# Side-chain chemistry at an antibody interface with the LWR-salt protein

A surface that mixes charged, hydroxyl-bearing and aliphatic side chains poses a problem of compensation: a binder that covers the nonpolar groups also strips water from their polar neighbors. The LWR-salt protein presents such a site, spread over helices, strands and loops, and the binder considered here is an antibody Fv. All structures and changes in binding are computed predictions rather than measurements.

Target sequence: MNARYVFGVRLRLEPDRSDVSVEPATVETTISIEAPEPGADGWRFFRNTLWHGELSDHEYGCRLAEDWLERSGEIEAVDFRELRADEAYVEALKTEIAADLEAFNAETVTEALSKYLGSSIRVE

Starting Fv: VH: QVQLVQSGAEVKKPGSSVKVSCKASGYTFLLAEISWVRQAPGQGLEYLGIIEPLVNKANYNEKFKGRVTITADKSTSTAYMELSSLRSEDTAVYYCARIPFYSRGDELDFDVWGQGTMVTVSS VL: DVVMTQSPLSLPVTLGQPASISCRSSQSLDDDDDINYFYWFQQRPGQSPRRLIYEISNRDSGVPDRFSGSGSGTDFTLKISRVEAEDVGVYYCMQINFKTGTFGQGTKLEIK

Here is the predicted structure of the unmutated complex.
Amino acid sequence: MNARYVFGVRLRLEPDRSDVSVEPATVETTISIEAPEPGADGWRFFRNTLWHGELSDHEYGCRLAEDWLERSGEIEAVDFRELRADEAYVEALKTEIAADLEAFNAETVTEALSKYLGSSIRVE
Amino acid sequence: QVQLVQSGAEVKKPGSSVKVSCKASGYTFLLAEISWVRQAPGQGLEYLGIIEPLVNKANYNEKFKGRVTITADKSTSTAYMELSSLRSEDTAVYYCARIPFYSRGDELDFDVWGQGTMVTVSS
Amino acid sequence: DVVMTQSPLSLPVTLGQPASISCRSSQSLDDDDDINYFYWFQQRPGQSPRRLIYEISNRDSGVPDRFSGSGSGTDFTLKISRVEAEDVGVYYCMQINFKTGTFGQGTKLEIK
């Protein structure tokens, strides 16, 4: 089973050579982070990081992008796009959430997923 | 071809119960919720409740809580809605529907509705 | 419970002209403490309903781009930029969360 968190990142490019002319260019790219298997360490990343399908802490999101990109430019913005997962991952995820709904302050599995991920789950 | 196929029309007496079935095919039954909606003749849509088949957990419109029971049978990929203590006001077409809360990236992104089950309550 | 109020309830439109349907909720749907989904449905004569718009403004796959949704808080709008004969039917707004859902009364769109 496979899943990844997908983020959009907007970078401001800074010219680092005088013979290269780069207008104030904004580059948009995507970053994918492998999602831990449900039940494994760090599997609750979405609960701790997202709210209604958006990063709950913009500054933390930028630090994550900087660490992930290993410093390649100035990060202007980071936004969460989706959890992209196969059916096996989604089934396992729902099962682990169902085993401890109180940890998600939710009465149903769908409530828990939507509270943090919104409608930003893409099953592939 | 994703389908929800419901049981046939029923005629019931006041005070009795009706149980409508909704058989799912063409997708993984456990991965999507099934909602129940009714429509009285010439009237609008009215929400009854929803079930999560994976955990067999249902939630109900409070108006119907106590009279409606929604269940799922994983082995037959079938959801059920039972309405008890029937009144003439319960005469309606009853629908089951799969209404996705998130994108599935293919033909499973669409809502899917059963064909409807007419329930007539008359003395 | 949330009450969804549509206007107009009857909407005769000339072919090729725009149409607009309003839906108001009794409570704001922007509350971060509760997750509320907002949908638009179409029901053609003699058919089961079909969702057109999810999360206020997103068209479902296969829905023509002449349909658009907008709104926030308590006010939501469905627009059809040019009405076609196949658009005849009843349109419902819906609020749903994981405990309950509520439809508007419906707006009957007819070609005049």

Numbering runs sequentially along each chain and follows no antibody scheme. Binder residues carry the prefix VH or VL, and residues without a prefix belong to the target. Each candidate is built on and compared with the current lead, initially the starting Fv.

## CDR-L2 and CDR-H2 at the target loops

The first candidate carries VL E55D, which shortens a glutamate that hydrogen-bonds to S119. Predicted binding is essentially unaffected by the mutation, and the lead is unchanged. The aspartate only grazes S119, which suggests that this hydrogen bond contributes little net stability.

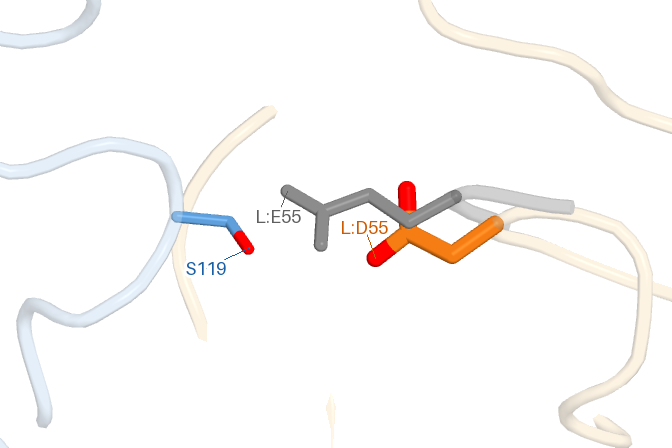
VL E55D beside target S119, with the old side chain in gray, the new one in orange and the target residue in blue. The close-ups each come from a single predicted structure, whose polar contacts are dashed; the text follows the consensus of the predictions, so the two can differ.

VH E52K reverses the charge of a glutamate that rests against T108 and V109 and hydrogen-bonds to the backbone of V109 and T110, as well as to the T110 side chain. This candidate is predicted to bind more loosely than the current lead. The lysine cannot be placed reliably. A likely reason for the loss is that backbone NH groups need an acceptor, which an ammonium group cannot supply.

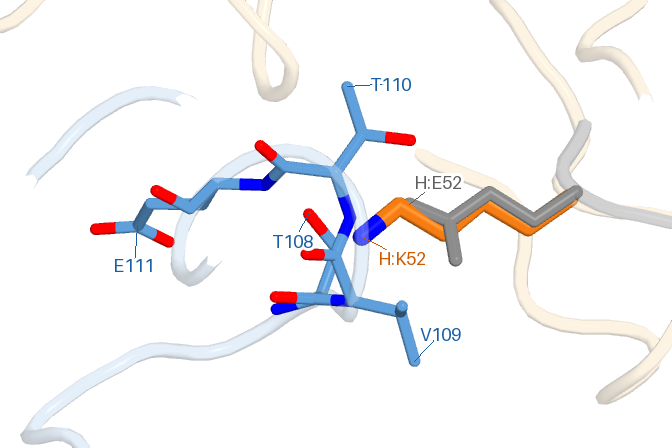
VH E52K laid onto the earlier design's pose, with target T108, V109, T110 and E111.

VH E52T puts a small polar residue in place of the same glutamate at the T108 to T110 segment. Modelled binding comes out far weaker than for the current lead. The position of the threonine is uncertain, but its short side chain probably cannot reproduce the reach or the hydrogen bonding of the carboxylate.

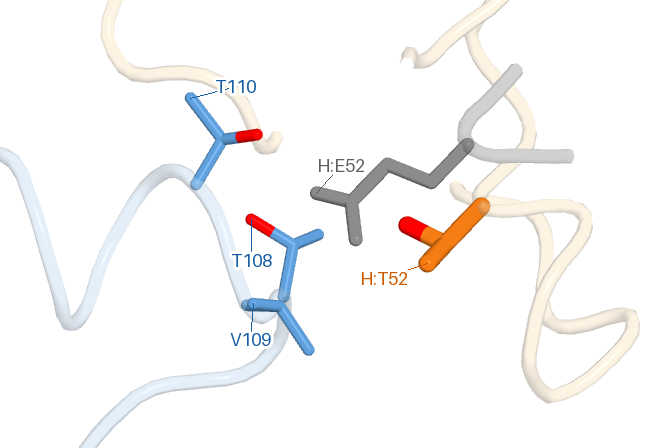
VH E52T with target T108, V109 and T110.

## CDR-H1 along the E87 helix

VH T28N replaces a threonine that hydrogen-bonds to E87. With this mutation, predicted affinity rises sharply, and the candidate becomes the current lead. The asparagine bonds to both E87 and E91, plausibly because its amide can bridge glutamates one helical turn apart. Other shifts may contribute: VH L31 moves from E91 to V90, and the backbones of VH L30 and VH F101 gain bonds to K94 and S119, respectively, although VH S103 loses its backbone bond with I121.

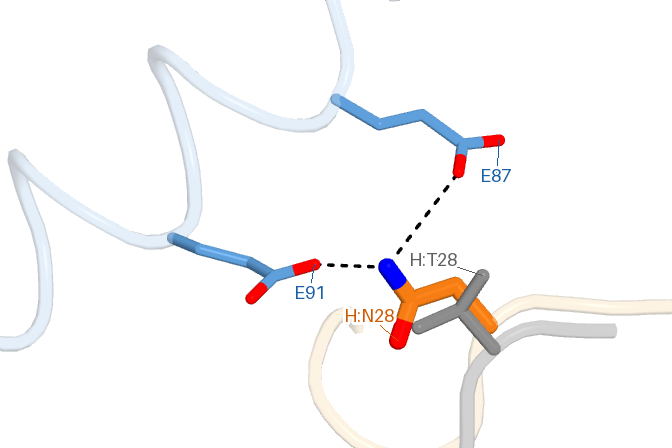
VH T28N with target E87 and E91.

VH L30I substitutes an isomer for the leucine whose backbone now bonds to K94. Computed binding strength is lower than for the current lead. The isoleucine and VH L31 both touch E91, but the bond from VH N28 to E87 disappears, as do CDR-H3 backbone bonds to S119 and I121. Branching next to the backbone may shift the loop enough to disturb its polar contacts.

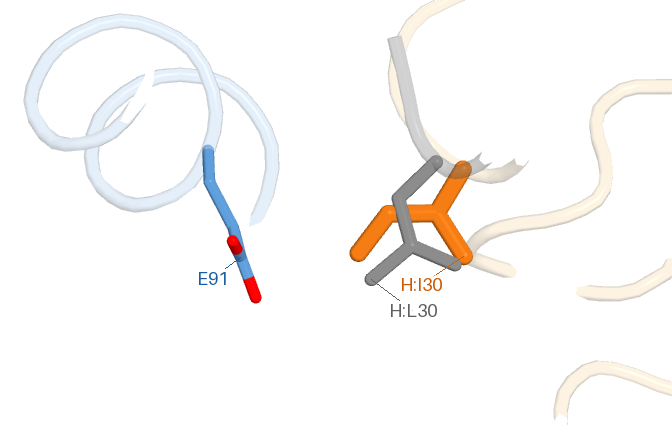
VH L30I with target E91.

## CDR-H2 and CDR-L1 along the T110 helix

The next candidate, VH E52A, removes the carboxylate that in this lead bonds to the T108 and T110 side chains and to the backbone of V109 and T110. Predicted binding is greatly diminished. No dependable placement emerges for the alanine, and a methyl group would presumably leave these polar groups without a partner.

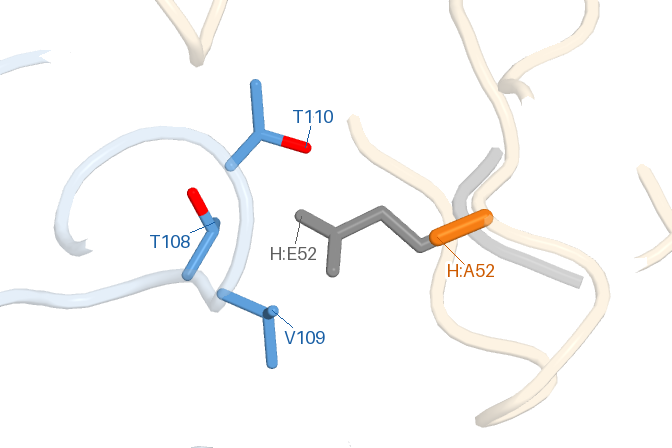
VH E52A with target T108, V109 and T110.

VL Y37F deletes the hydroxyl of a tyrosine that lies against S114 and hydrogen-bonds to it. The candidate is predicted to bind more tightly than the current lead and replaces it. The phenylalanine has no persistent target contact, so its own interactions do not explain the gain. Elsewhere, VH Y102 settles against G118 and S119 and VH N28 against E87, while hydrogen bonds to K94, T108 and S119 lapse. A small reseating of the Fv may be responsible.

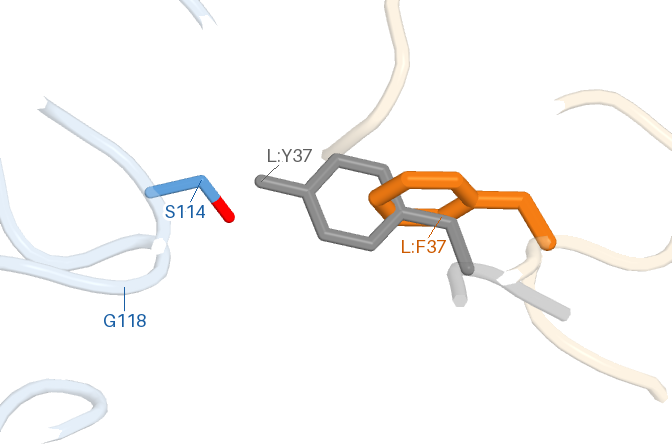
VL Y37F with target S114 and G118.

## The VH loops across the site

VH E52Y introduces an aromatic ring where the glutamate touches V109 and bonds to T110 and to the backbone of both residues. Modelled binding comes out far weaker than for the current lead. The tyrosine leans on T108 and makes none of those bonds, which probably accounts for much of the loss. VH K57 gains a salt bridge with E107, but VH N28 releases E87 and VH L31 slips from V90 to E91.

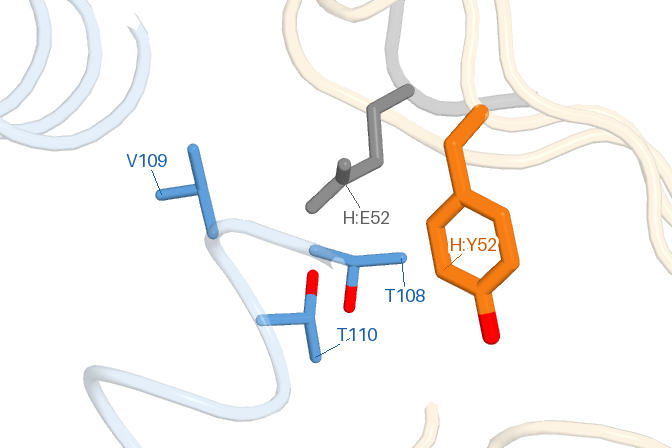
VH E52Y with target T108, V109 and T110.

VH L30W enlarges a leucine that now only brushes E91 and K94. With this mutation, predicted affinity falls steeply. The indole covers E87 and E91, and VH K74 forms a salt bridge with E91, but VH N28 loses its bond to that glutamate. As with isoleucine, added contact at this position seems to come at the expense of the asparagine bridge.

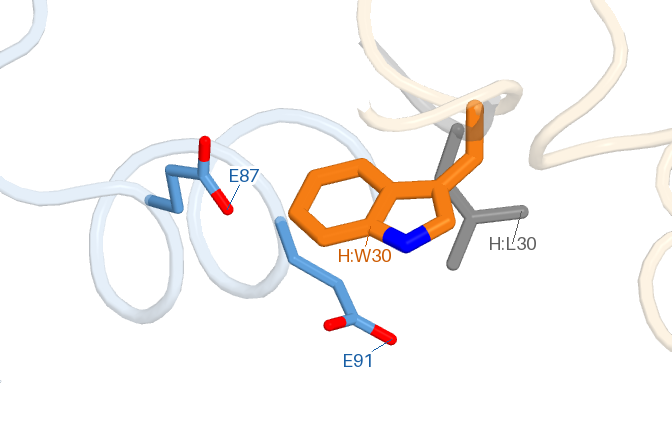
VH L30W with target E87 and E91.

VH F101L exchanges a CDR-H3 ring that touches T110 for an aliphatic side chain. Computed binding strength is lower than for the current lead. The leucine still meets T110, and VH Y102 gains contact there while leaving G118. VH R104 loses a bond to the I121 backbone, and VL I35 loses contact with S114. A flat ring may support the loop conformation better, although the direct contacts do not establish this.

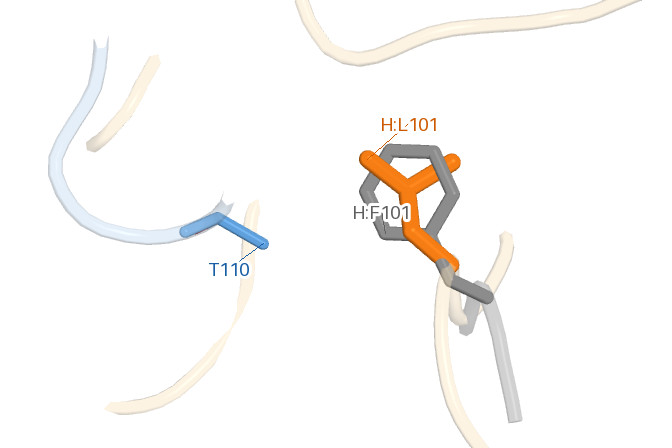
VH F101L with target T110.

VH S103L is examined next, replacing a serine that has no lasting target contact in the current lead. Predicted binding is enhanced, and the mutation is carried forward alongside VH T28N and VL Y37F. The leucine lies against I121 on a target strand, where burial of nonpolar surface is the likely benefit. VH L31 also reaches V123, VH K57 meets T108 and VH E52 regains its T108 bond, while VH Y102 withdraws from S114 and G118.

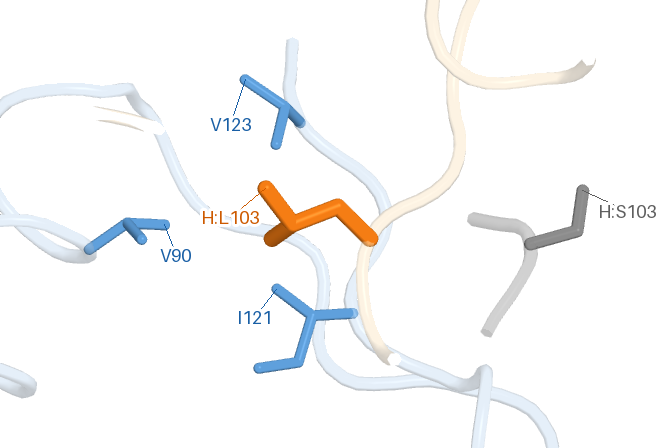
VH S103L, with the old binder laid onto the new pose beside target V90, I121 and V123.

VH E52K is now made in this background, where the glutamate bonds to both T108 and T110 and to the backbone of V109 and T110. The candidate is predicted to bind far more loosely than the current lead. Again the lysine has no well-defined position, consistent with a donor being offered to a segment that needs an acceptor.

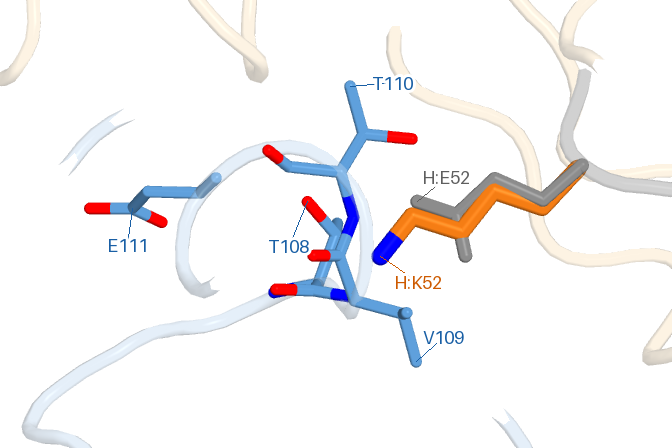
VH E52K superimposed on the earlier design's pose, with target T108, V109, T110 and E111.

VH F101H places a smaller, more polar ring at a position that now contacts S119 through a backbone hydrogen bond. Modelled binding comes out about equal to that of the current lead, which is retained. The histidine keeps the backbone bond and touches T110, while VH L103 reaches V123 and VH E52 loses its T108 bond. Taken with the leucine result, this suggests that ring shape matters more here than hydrophobicity.

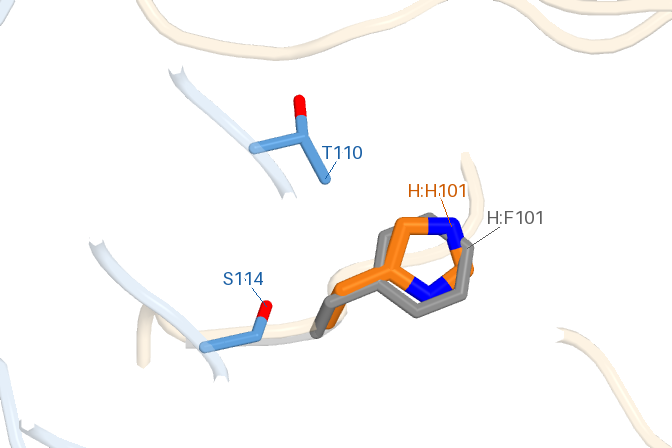
VH F101H with target T110 and S114.

## The surface from T108 to G118

VH E52Y, applied to the lead containing VH L103, again replaces the glutamate bonded along T108 to T110. With this mutation, predicted affinity falls. The ring contacts T108 and T110 without hydrogen-bonding to them, and VH E33 leaves T110 for a salt bridge with K94. Packing appears to be a poor substitute for the polar network at the start of this helix.

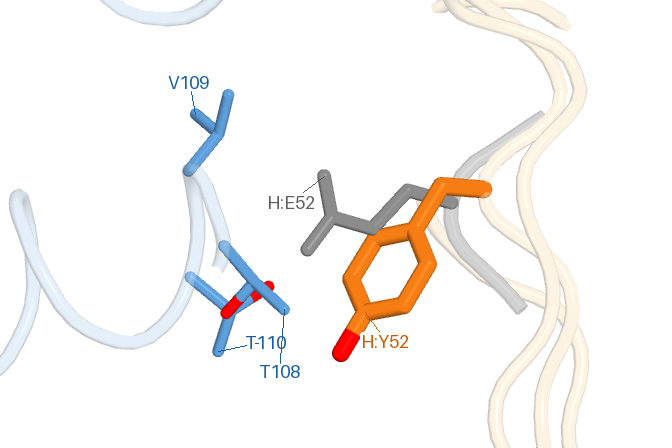
VH E52Y beside target T108, V109 and T110.

VL F37Y restores the hydroxyl to a ring that now rests against S114 and G118. Computed binding strength is level with that of the current lead, so phenylalanine stays. The tyrosine touches S114 and bonds to its backbone, and VL I35 gains contact with W51. The earlier advantage of phenylalanine therefore seems to depend on the surrounding interface, and the hydroxyl itself can be accommodated.

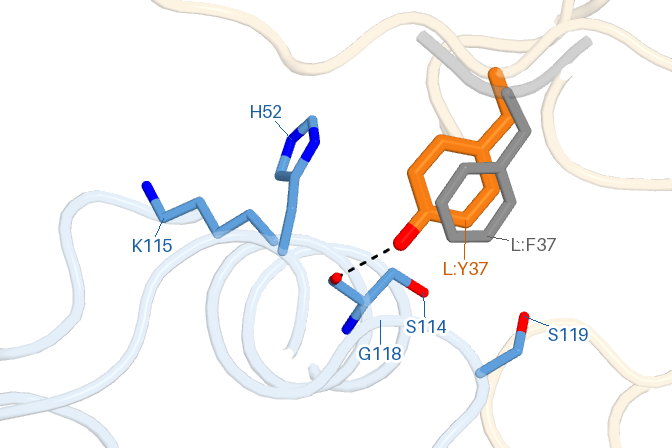
VL F37Y with target H52, S114, K115, G118 and S119.

## The interface as a whole

The best design overall combines VH T28N, VH S103L and VL Y37F. It is predicted to bind far more strongly than the starting Fv, and its interface is modelled with confidence.

Final Fv: VH: QVQLVQSGAEVKKPGSSVKVSCKASGYNFLLAEISWVRQAPGQGLEYLGIIEPLVNKANYNEKFKGRVTITADKSTSTAYMELSSLRSEDTAVYYCARIPFYLRGDELDFDVWGQGTMVTVSS VL: DVVMTQSPLSLPVTLGQPASISCRSSQSLDDDDDINFFYWFQQRPGQSPRRLIYEISNRDSGVPDRFSGSGSGTDFTLKISRVEAEDVGVYYCMQINFKTGTFGQGTKLEIK

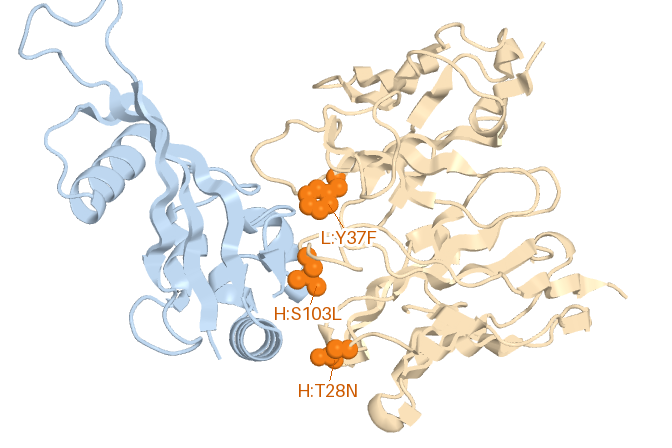
The whole final complex, with the target in pale blue, the binder in pale orange and the side chains that differ from the start as orange spheres.

The predictions most consistently favor a glutamate at VH 52, where it can accept hydrogen bonds from the V109 and T110 backbone and the adjacent threonine hydroxyls. They also favor an asparagine at VH 28 to span E87 and E91, and a nonpolar side chain such as leucine at VH 103 to cover I121. A flat ring, either phenylalanine or histidine, suits VH 101. Phenylalanine at VL 37 does at least as well as tyrosine, and VL 55 tolerates either acidic residue.

Several unmutated residues complete the modelled interface, although their individual contributions are untested. VH L31 covers V90 and V123, VH Y102 and VH R104 pair with the backbone of the I121 strand, and VH R104 and VL K99 form salt bridges with E82 and E107, respectively.

The predictions disfavor short, cationic or aromatic replacements at VH 52, leucine at VH 101, and β-branched or very bulky residues in place of VH L30. On this target, they favor added packing where it leaves the hydrogen bonds to E87, E91 and the start of the T110 helix intact.